Designing a minibinder for a Halanaerobium HDIG-domain protein

The target is a putative nucleotidyltransferase with an HDIG domain, from Halanaerobium.

Target sequence: MDNEMNLILLLFEGHDLHNQKHAQKTAIFAEMIGEELKMSEAEIELLKKGALLHDVGKFLLPHDILNKPGKLDKVEKEVVSEHPEIGANLLEEAGYDQRIIEIAKYHHEWWDGSGYPEGLKGDQIPQMAQIISIISAFDVMTSSNIYSSIKSIESALIELADYSGLQFSPRLVEVFSKIVRREVV

Starting binder sequence: SRVEEILRLFEEAAEALDRGDPRETLRLIARLLRIGFTEDEAREVGRRVEASGDDRLRWLFALVAFLKAL

Predicted structure:
């Protein structure tokens, strides 16, 4: 990694939504789940980069909304919901691999089709985006930040299972939970 | 100069961000990504951004530099 990567990681650390530990943890889990699914080394590197970049569109949202204490109102939530498409556009303009662009665009799609921006359902959602949505949710549940309380690993795994078949792919929840229980618990 | 033009685009992007206009911010950042900075231009813009003490410019410059580093 070069000086530019170090600078952007420091900016992520200064941003309430992401920090250096979050980037490291999501990359580690991306590698582990990619290995379990027998992805190639090249695919694992794309997945890790997508994990780092999936929320990049948030850098262009108003900081007073992103750093607001408490709950966002309906208008503010609509502004935040633009970040997948903004991030995808940024990554496309920067010349990134289409699979990374798709992670940024679709990581808020739900397995049951009730997500956004397009309402993709099941296997319509790129698998790498499905993976990143699970990893990101798990990290939020198990990490300290201004938007959520710390959850135990066991509580986080239970919540992933509760949303299996709704927010998350049942197969990928099963694979990820196996990895967490093997490597972390 | 080209450096001054690049700096003005960063300043405009920072102002759009402050106004809460993410689509205008995106348009300006996309333009910066397309412009194609030389290494010398990037170095001088970075120096000027750091000297400015403006955290918005530091932040946006770091984002553009990161995305260009492919």
């Amino acid at each position: 990694m070069d000086n530019e990567m170090n600078l952007i990681l420091l900016l992520f650390e200064g941003h309430d939504l992401h920090n250096q530990k979050h980037a490291q943890k999501t990359a580690i889990f991306a590698e582990m789940i990619g290995e379990e699914l027998k992805m190639s080394e090249a695919e694992i590197e794309l997945l890790k980069k997508g994990a780092l970049l999936h929320d990049v569109g948030k850098f262009l949202l108003p900081h007073d909304i992103l750093n607001k204490p408490g709950k966002l109102d309906k208008v503010e939530k609509e502004v935040v919901s633009e970040h997948p498409e903004i991030g995808a556009n940024l990554l496309e303009e920067a010349g990134y691999d289409q699979r990374i662009i798709e992670i940024a665009k679709y990581h808020h799609e739900w397995w049951d089709g009730s997500g956004y921006p397009e309402g993709l359902k099941g296997d319509q959602i790129p698998q790498m985006a499905q993976i990143i949505s699970i990893i990101s949710a798990f990290d939020v549940m198990t990490s300290s930040n201004i938007y959520s309380s710390i959850k135990s690993i066991e509580s986080a795994l239970i919540e992933l299972a509760d949303y299996s078949g709704l927010q998350f792919s049942p197969r990928l929840v099963e694979v990820f939970s196996k990895i967490v229980r093997r490597e972390v618990v | 100069s080209r450096v001054e033009e690049i700096l003005r685009l960063f300043e405009e992007a920072a102002e759009a961000l402050d106004r809460g206009d993410p689509r205008e911010t995106l348009r300006l950042i996309a333009r910066l990504l397309r412009i194609g900075f030389t290494e010398d231009e990037a170095r001088e813009v970075g120096r000027r951004v750091e000297a400015s003490g403006d955290d918005r410019l530091r932040w946006l410059f770091a984002l553009v530099a990161f995305l260009k580093a492919l």

Every structure and binding outcome here comes from computation, and none has been measured.

1. What happens when binder leucine 63, in helix 4, is mutated to asparagine? Predicted affinity decreases, and the starting design remains the incumbent, the best so far. Leu63 rests against the target's Phe59, whereas the variant cannot be placed on the target with confidence. A polar amide is probably a poor partner for that aromatic ring.

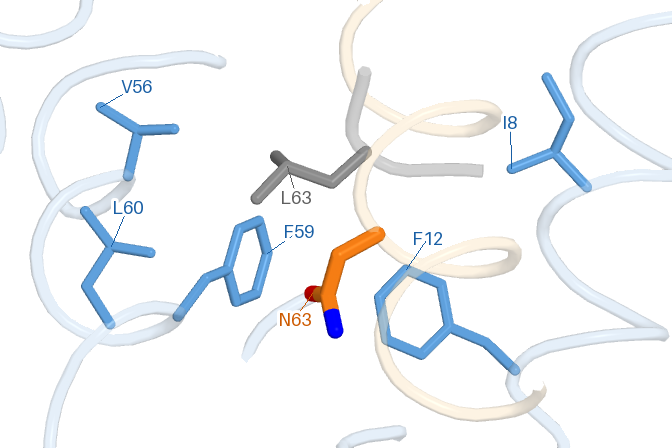
Leucine 63 to asparagine near target Val56, Phe59 and Leu60, with the old side chain gray, the new one orange and target residues blue. Each close-up shows one of several predicted models, with close polar atoms joined by dashes; some don't hold up in repeat predictions, and the text doesn't count them.

2. One turn along helix 4, what does mutating binder leucine 67 to tyrosine do? It brings a large predicted loss and is dropped. Leu67 lies against target Leu90 and Tyr96, but with tyrosine no reliable binding arrangement emerges. The long, rigid ring may not fit a space that suits a branched aliphatic side chain.

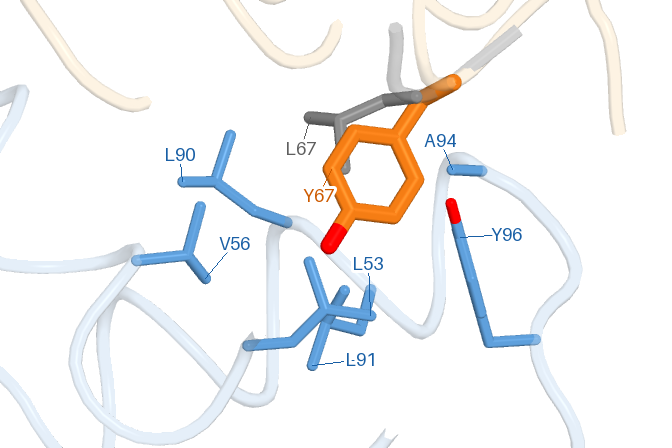
Leucine 67 to tyrosine, overlaid on the earlier design's pose, near target Leu90, Ala94 and Tyr96.

3. How does binder leucine 67 to asparagine fare? Predicted affinity decreases sharply, so Leu67 stays. The complex is again too uncertain to read. Asparagine is close to leucine in size, which suggests that the patch at target Leu90 and Tyr96 needs nonpolar character as well as a suitable shape.

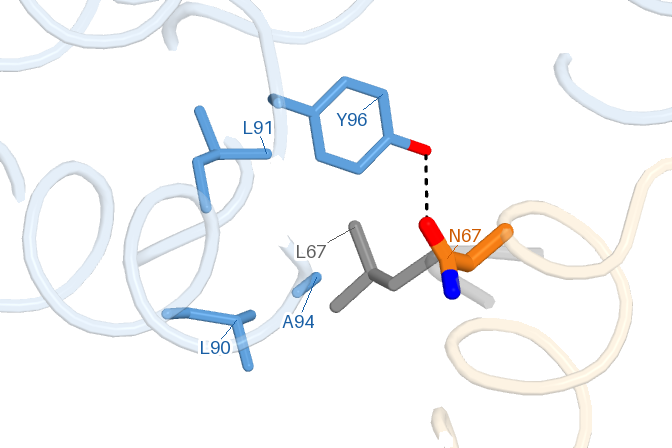
Leucine 67 to asparagine beside target Leu90, Leu91, Ala94 and Tyr96.

4. In helix 1, what follows from mutating binder leucine 17 to histidine? Predicted affinity is essentially unchanged, and the incumbent stands. Leu17 leans on target Leu60 and Leu61. Histidine still touches Leu60 and hydrogen-bonds to the backbone of both residues, so polar bonding may be making up for lost hydrophobic contact.

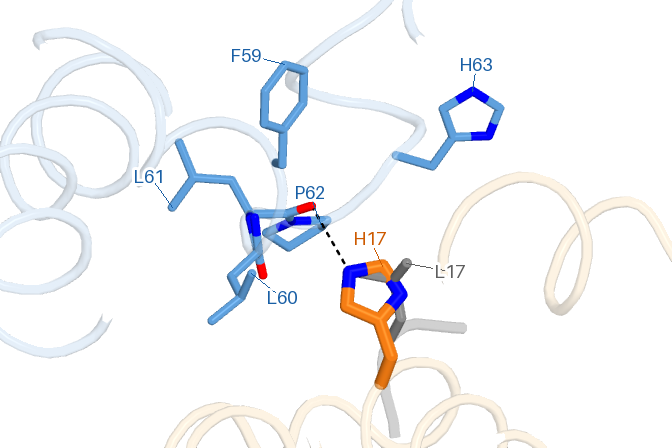
Leucine 17 to histidine next to target Leu60, Leu61 and Pro62.

5. What if binder leucine 17 to methionine is paired with leucine 26 to arginine, in helix 2? The result is a predicted loss, and neither mutation is kept. In the incumbent, Leu17 meets target Leu60 and Leu61, while Leu26 meets target Leu60, Asn89 and Leu90. The variant has no dependable docked structure. A long, charged arginine could sit badly among those leucines, but its effect cannot be separated from the methionine's.

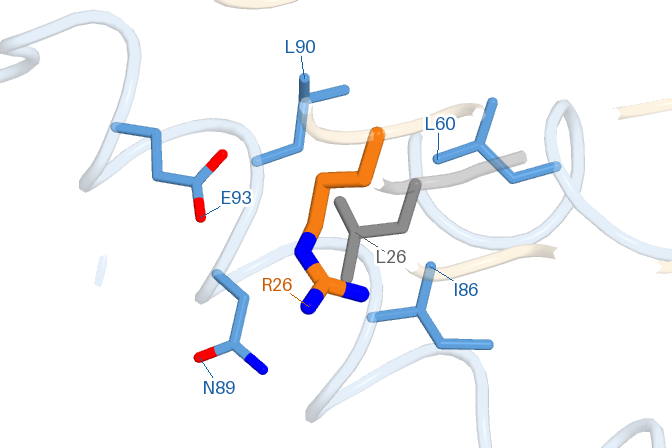
Leucine 26 to arginine near target Leu60, Ile86, Asn89 and Leu90.

6. How does the binder respond to glycine 20 to tryptophan, in a loop, together with leucine 63 to phenylalanine? Predicted affinity holds about level, and the pair is set aside. Gly20 only grazes target Pro62, whereas tryptophan lies against Pro62 and Val79. Phe63 keeps the contact with target Phe59 and also reaches Leu11, Val56 and Leu90. There seems to be room for these rings, though a broader interface is not automatically a better one.

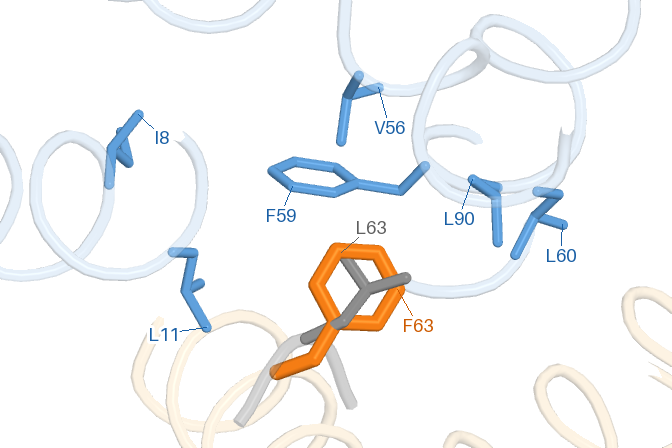
Leucine 63 to phenylalanine among target Leu11, Val56, Phe59 and Leu90.

7. What is the effect of mutating binder leucine 26 to glutamate? Predicted affinity increases greatly, and this variant becomes the incumbent. Leucine touches target Leu60, Asn89 and Leu90. Glutamate instead runs along Ile86 and Asn89 and hydrogen-bonds to Asn89, while binder Leu33 picks up Leu90. Glutamate probably suits this partly polar spot because its carbon stem can cover the isoleucine while its carboxylate accepts a bond from the amide.

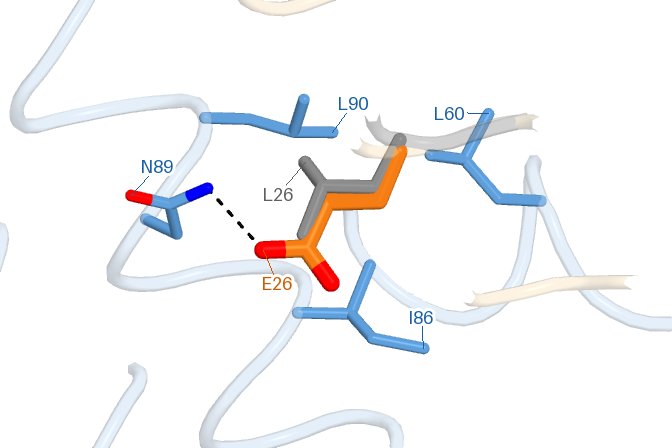
Leucine 26 to glutamate beside target Leu60, Ile86, Asn89 and Leu90.

8. With Glu26 in place, what does binder proline 22 to isoleucine do near the start of helix 2? It makes no appreciable predicted difference, so proline stays. Pro22 contacts target Leu61, and isoleucine shifts to Pro62 and Ile86. One nonpolar contact surface appears to be traded for another of similar worth.

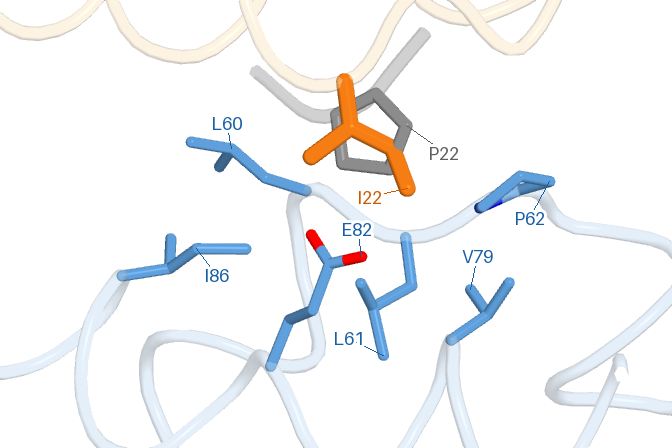
Proline 22 to isoleucine near target Leu61, Pro62 and Ile86.

9. Further along helix 2, what comes of mutating binder leucine 33 to alanine? A large predicted loss follows, leaving the incumbent in place. Leu33 nestles against target Leu90, Glu93 and Ala94, and without it the binder's position becomes uncertain. A lone methyl group is presumably too short to fill that space.

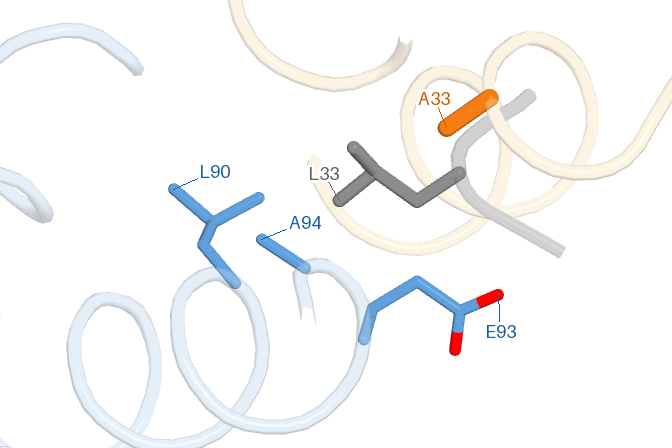
Leucine 33 to alanine facing target Leu90, Glu93 and Ala94.

10. How does binder glutamate 26 to serine compare? Predicted affinity decreases steeply, and Glu26 is retained. Serine also hydrogen-bonds to target Asn89, and it touches Leu90, but it gives up the contact with Ile86. Binder Leu33 also loses target Leu90 and Glu93. A bond to Asn89 therefore seems insufficient on its own, and glutamate's reach or charge probably matters too.

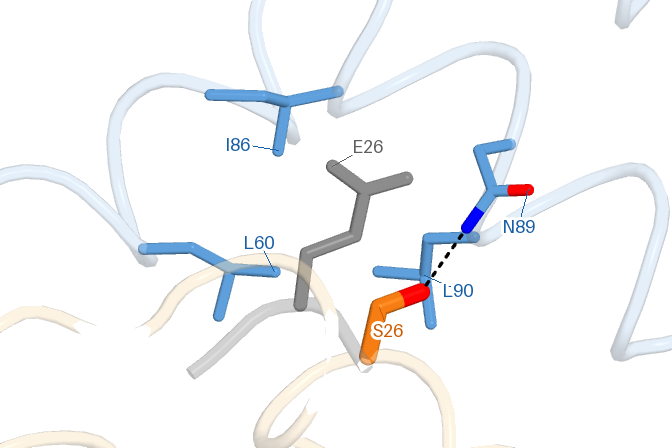
Glutamate 26 to serine near target Ile86, Asn89 and Leu90.

11. What happens with binder tryptophan 59 to methionine, in helix 4, plus alanine 69 to asparagine, in the closing loop? There is a predicted gain, and both mutations enter the new incumbent. Tryptophan contacts target Leu11, Gly14, His15 and Phe59 and hydrogen-bonds to the Leu11 backbone. Methionine keeps only His15 and Phe59, while binder Ala62 now meets Leu11. Asn69 brushes target Glu4, where alanine has no lasting contact. A slimmer side chain at 59 may let the helix settle better, but neither mutation is tested alone, so the credit cannot be assigned.

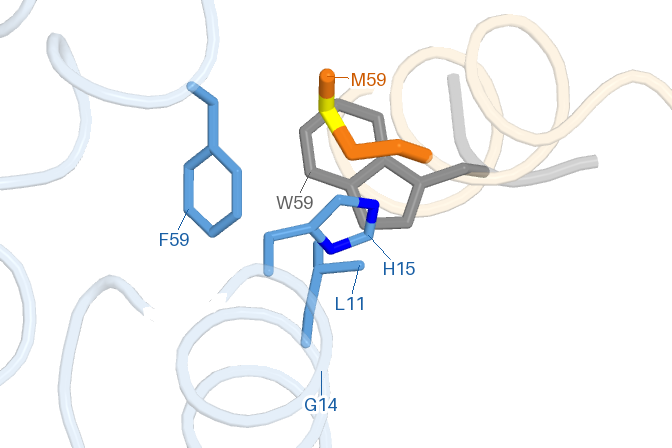
Tryptophan 59 to methionine beside target Leu11, Gly14, His15 and Phe59.

12. On this background, what does mutating binder leucine 67 to isoleucine do? Predicted affinity stays about the same, and leucine is kept. Leu67 now rests on target Tyr96, whereas isoleucine rests on Leu90 and hydrogen-bonds to Tyr96 through its own backbone. Unlike tyrosine and asparagine, it preserves both the size and the nonpolar character of leucine, which may be why it is tolerated.

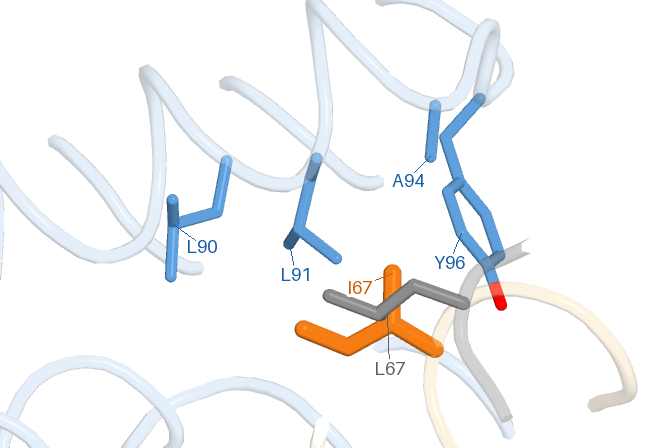
Leucine 67 to isoleucine near target Leu90, Ala94 and Tyr96.

13. What results from binder alanine 62 to glutamate, in helix 4? Neither a gain nor a loss is predicted, so Ala62 remains. Alanine sits against target Leu11, while glutamate reaches out to hydrogen-bond with His15. The new bond may merely offset the small hydrophobic contact it replaces.

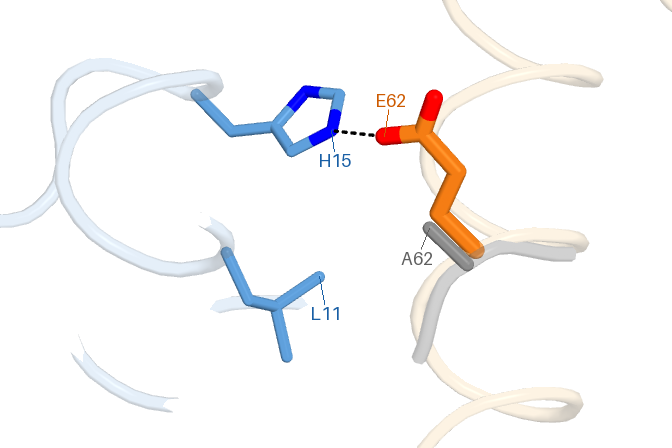
Alanine 62 to glutamate beside target Leu11 and His15.

14. What if binder alanine 62 to glutamate and leucine 67 to isoleucine are combined? Predicted affinity decreases, and the incumbent holds. Glu62 now only skims target Leu11 and makes no bond to His15. Ile67 retains its backbone bond to target Tyr96 but lacks the Leu90 contact it makes alone. Each mutation thus loses what may have compensated for it, so two neutral changes on one helix need not be neutral together.

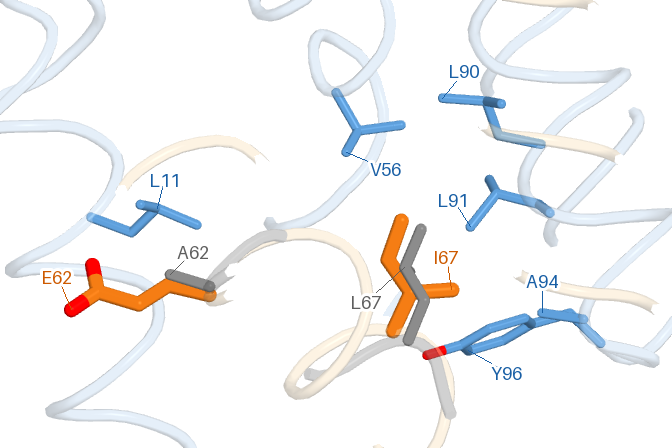
Leucine 67 to isoleucine and alanine 62 to glutamate, with target Leu11, Leu90 and Tyr96.

15. How does the design fare with binder leucine 33 to methionine? The predicted loss is large, and Leu33 stays. In the incumbent it lies against target Leu90 and Glu93, but the methionine variant yields no trustworthy complex. Since methionine is also hydrophobic and alanine fares badly too, this site probably depends on leucine's particular size and branched shape.

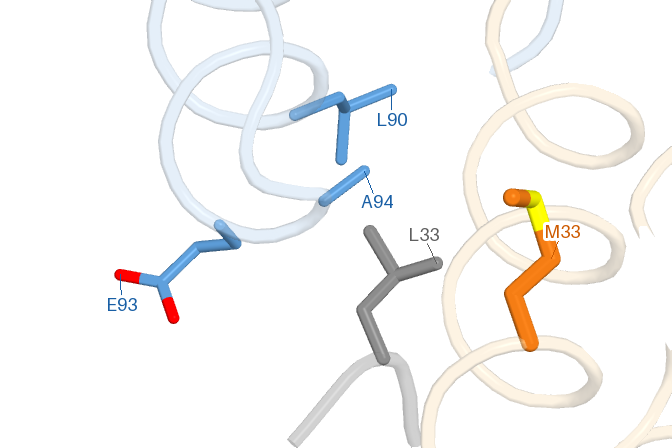
Leucine 33 to methionine, overlaid on the earlier design's pose, near target Leu90, Glu93 and Ala94.

16. Back in helix 1, what does binder leucine 17 to valine do? Predicted affinity decreases, so the mutation is discarded. Valine keeps target Leu60 but no longer reaches Leu61, and on helix 4 binder Ala62 and Phe66 lose some contacts as well. Both leucine and the tolerated histidine engage target Leu60 and Leu61, suggesting that spanning the pair is what counts.

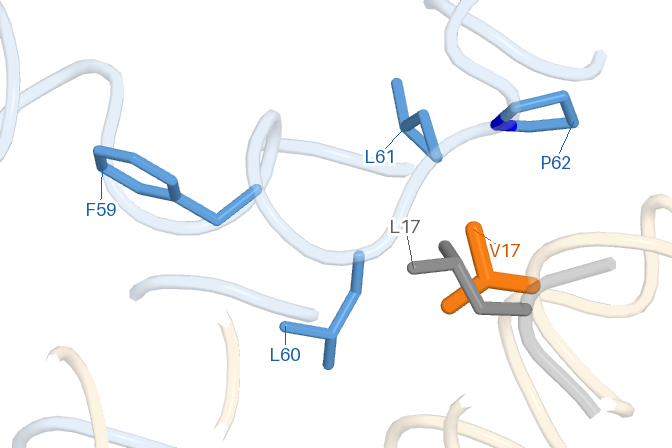
Leucine 17 to valine next to target Leu60 and Leu61.

17. What follows from mutating binder alanine 65 to methionine, in helix 4? Predicted affinity hardly moves, and alanine is retained. Neither side chain makes a persistent contact with the target, so the extra hydrophobic surface apparently has nothing to bind.

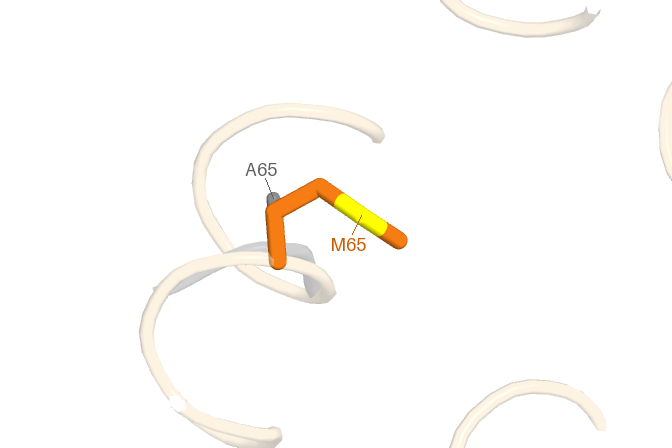
Alanine 65 to methionine, with no target residue close enough to be drawn.

18. What is the effect of binder alanine 30 to aspartate, in helix 2, with alanine 62 to arginine? The pair gives a predicted loss and is not adopted. Ala30 sits against target Glu93, and aspartate puts a negative charge close to that carboxylate. Arg62 only glances off target Leu10 and Leu11, in place of alanine's firmer contact with Leu11. Charge repulsion is a plausible cause, though either mutation could contribute.

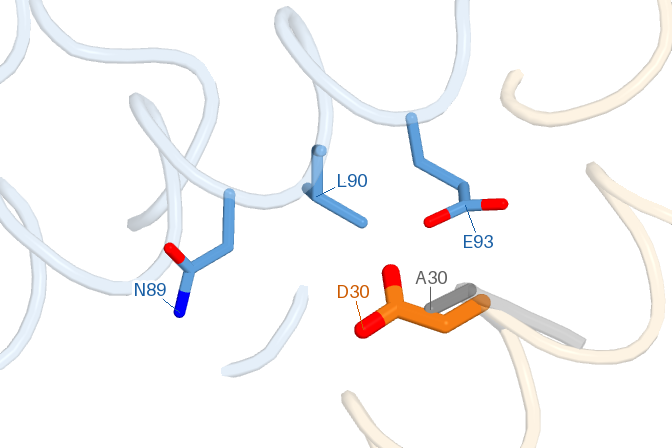
Alanine 30 to aspartate near target Asn89, Leu90 and Glu93.

The best design overall is variant 11, which carries leucine 26 to glutamate, tryptophan 59 to methionine and alanine 69 to asparagine. It shows a large predicted gain over the start, and its interface is modelled with confidence.

Final binder sequence: SRVEEILRLFEEAAEALDRGDPRETERLIARLLRIGFTEDEAREVGRRVEASGDDRLRMLFALVAFLKNL

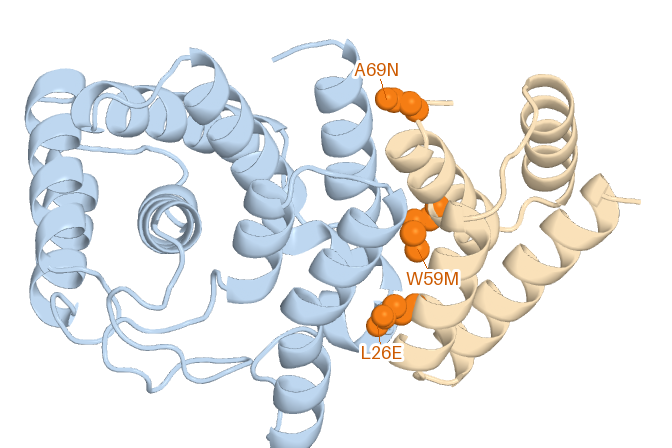
The final complex, with the target pale blue, the binder pale orange and the side chains that differ from the start as orange spheres.

For this target, the predictions favor a nonpolar core with well-placed polar partners beside it. On binder helix 2, they favor leucine at 33 against target Leu90, and glutamate at 26 along target Ile86 and Asn89. Binder Arg23 and Arg34 form salt bridges to target Glu85 and Glu93, though neither arginine is varied. On helix 1, position 17 does best with a side chain that engages both target Leu60 and Leu61.

On binder helix 4, the predictions favor a hydrophobic residue at 63 against target Phe59, and leucine or isoleucine at 67 by target Tyr96. Methionine at 59 is favored in the company of Asn69. Binder Phe66, also never varied, covers target Glu4, Met5, Ile8 and Leu53.

The binder changes to avoid, by these predictions, are asparagine at 63 or 67, tyrosine at 67, alanine or methionine at 33, serine at 26, valine at 17, and Glu62 combined with Ile67. An acidic residue at 30, facing target Glu93, is also suspect. Extra bulk or an extra hydrogen bond does not in itself bring a predicted gain.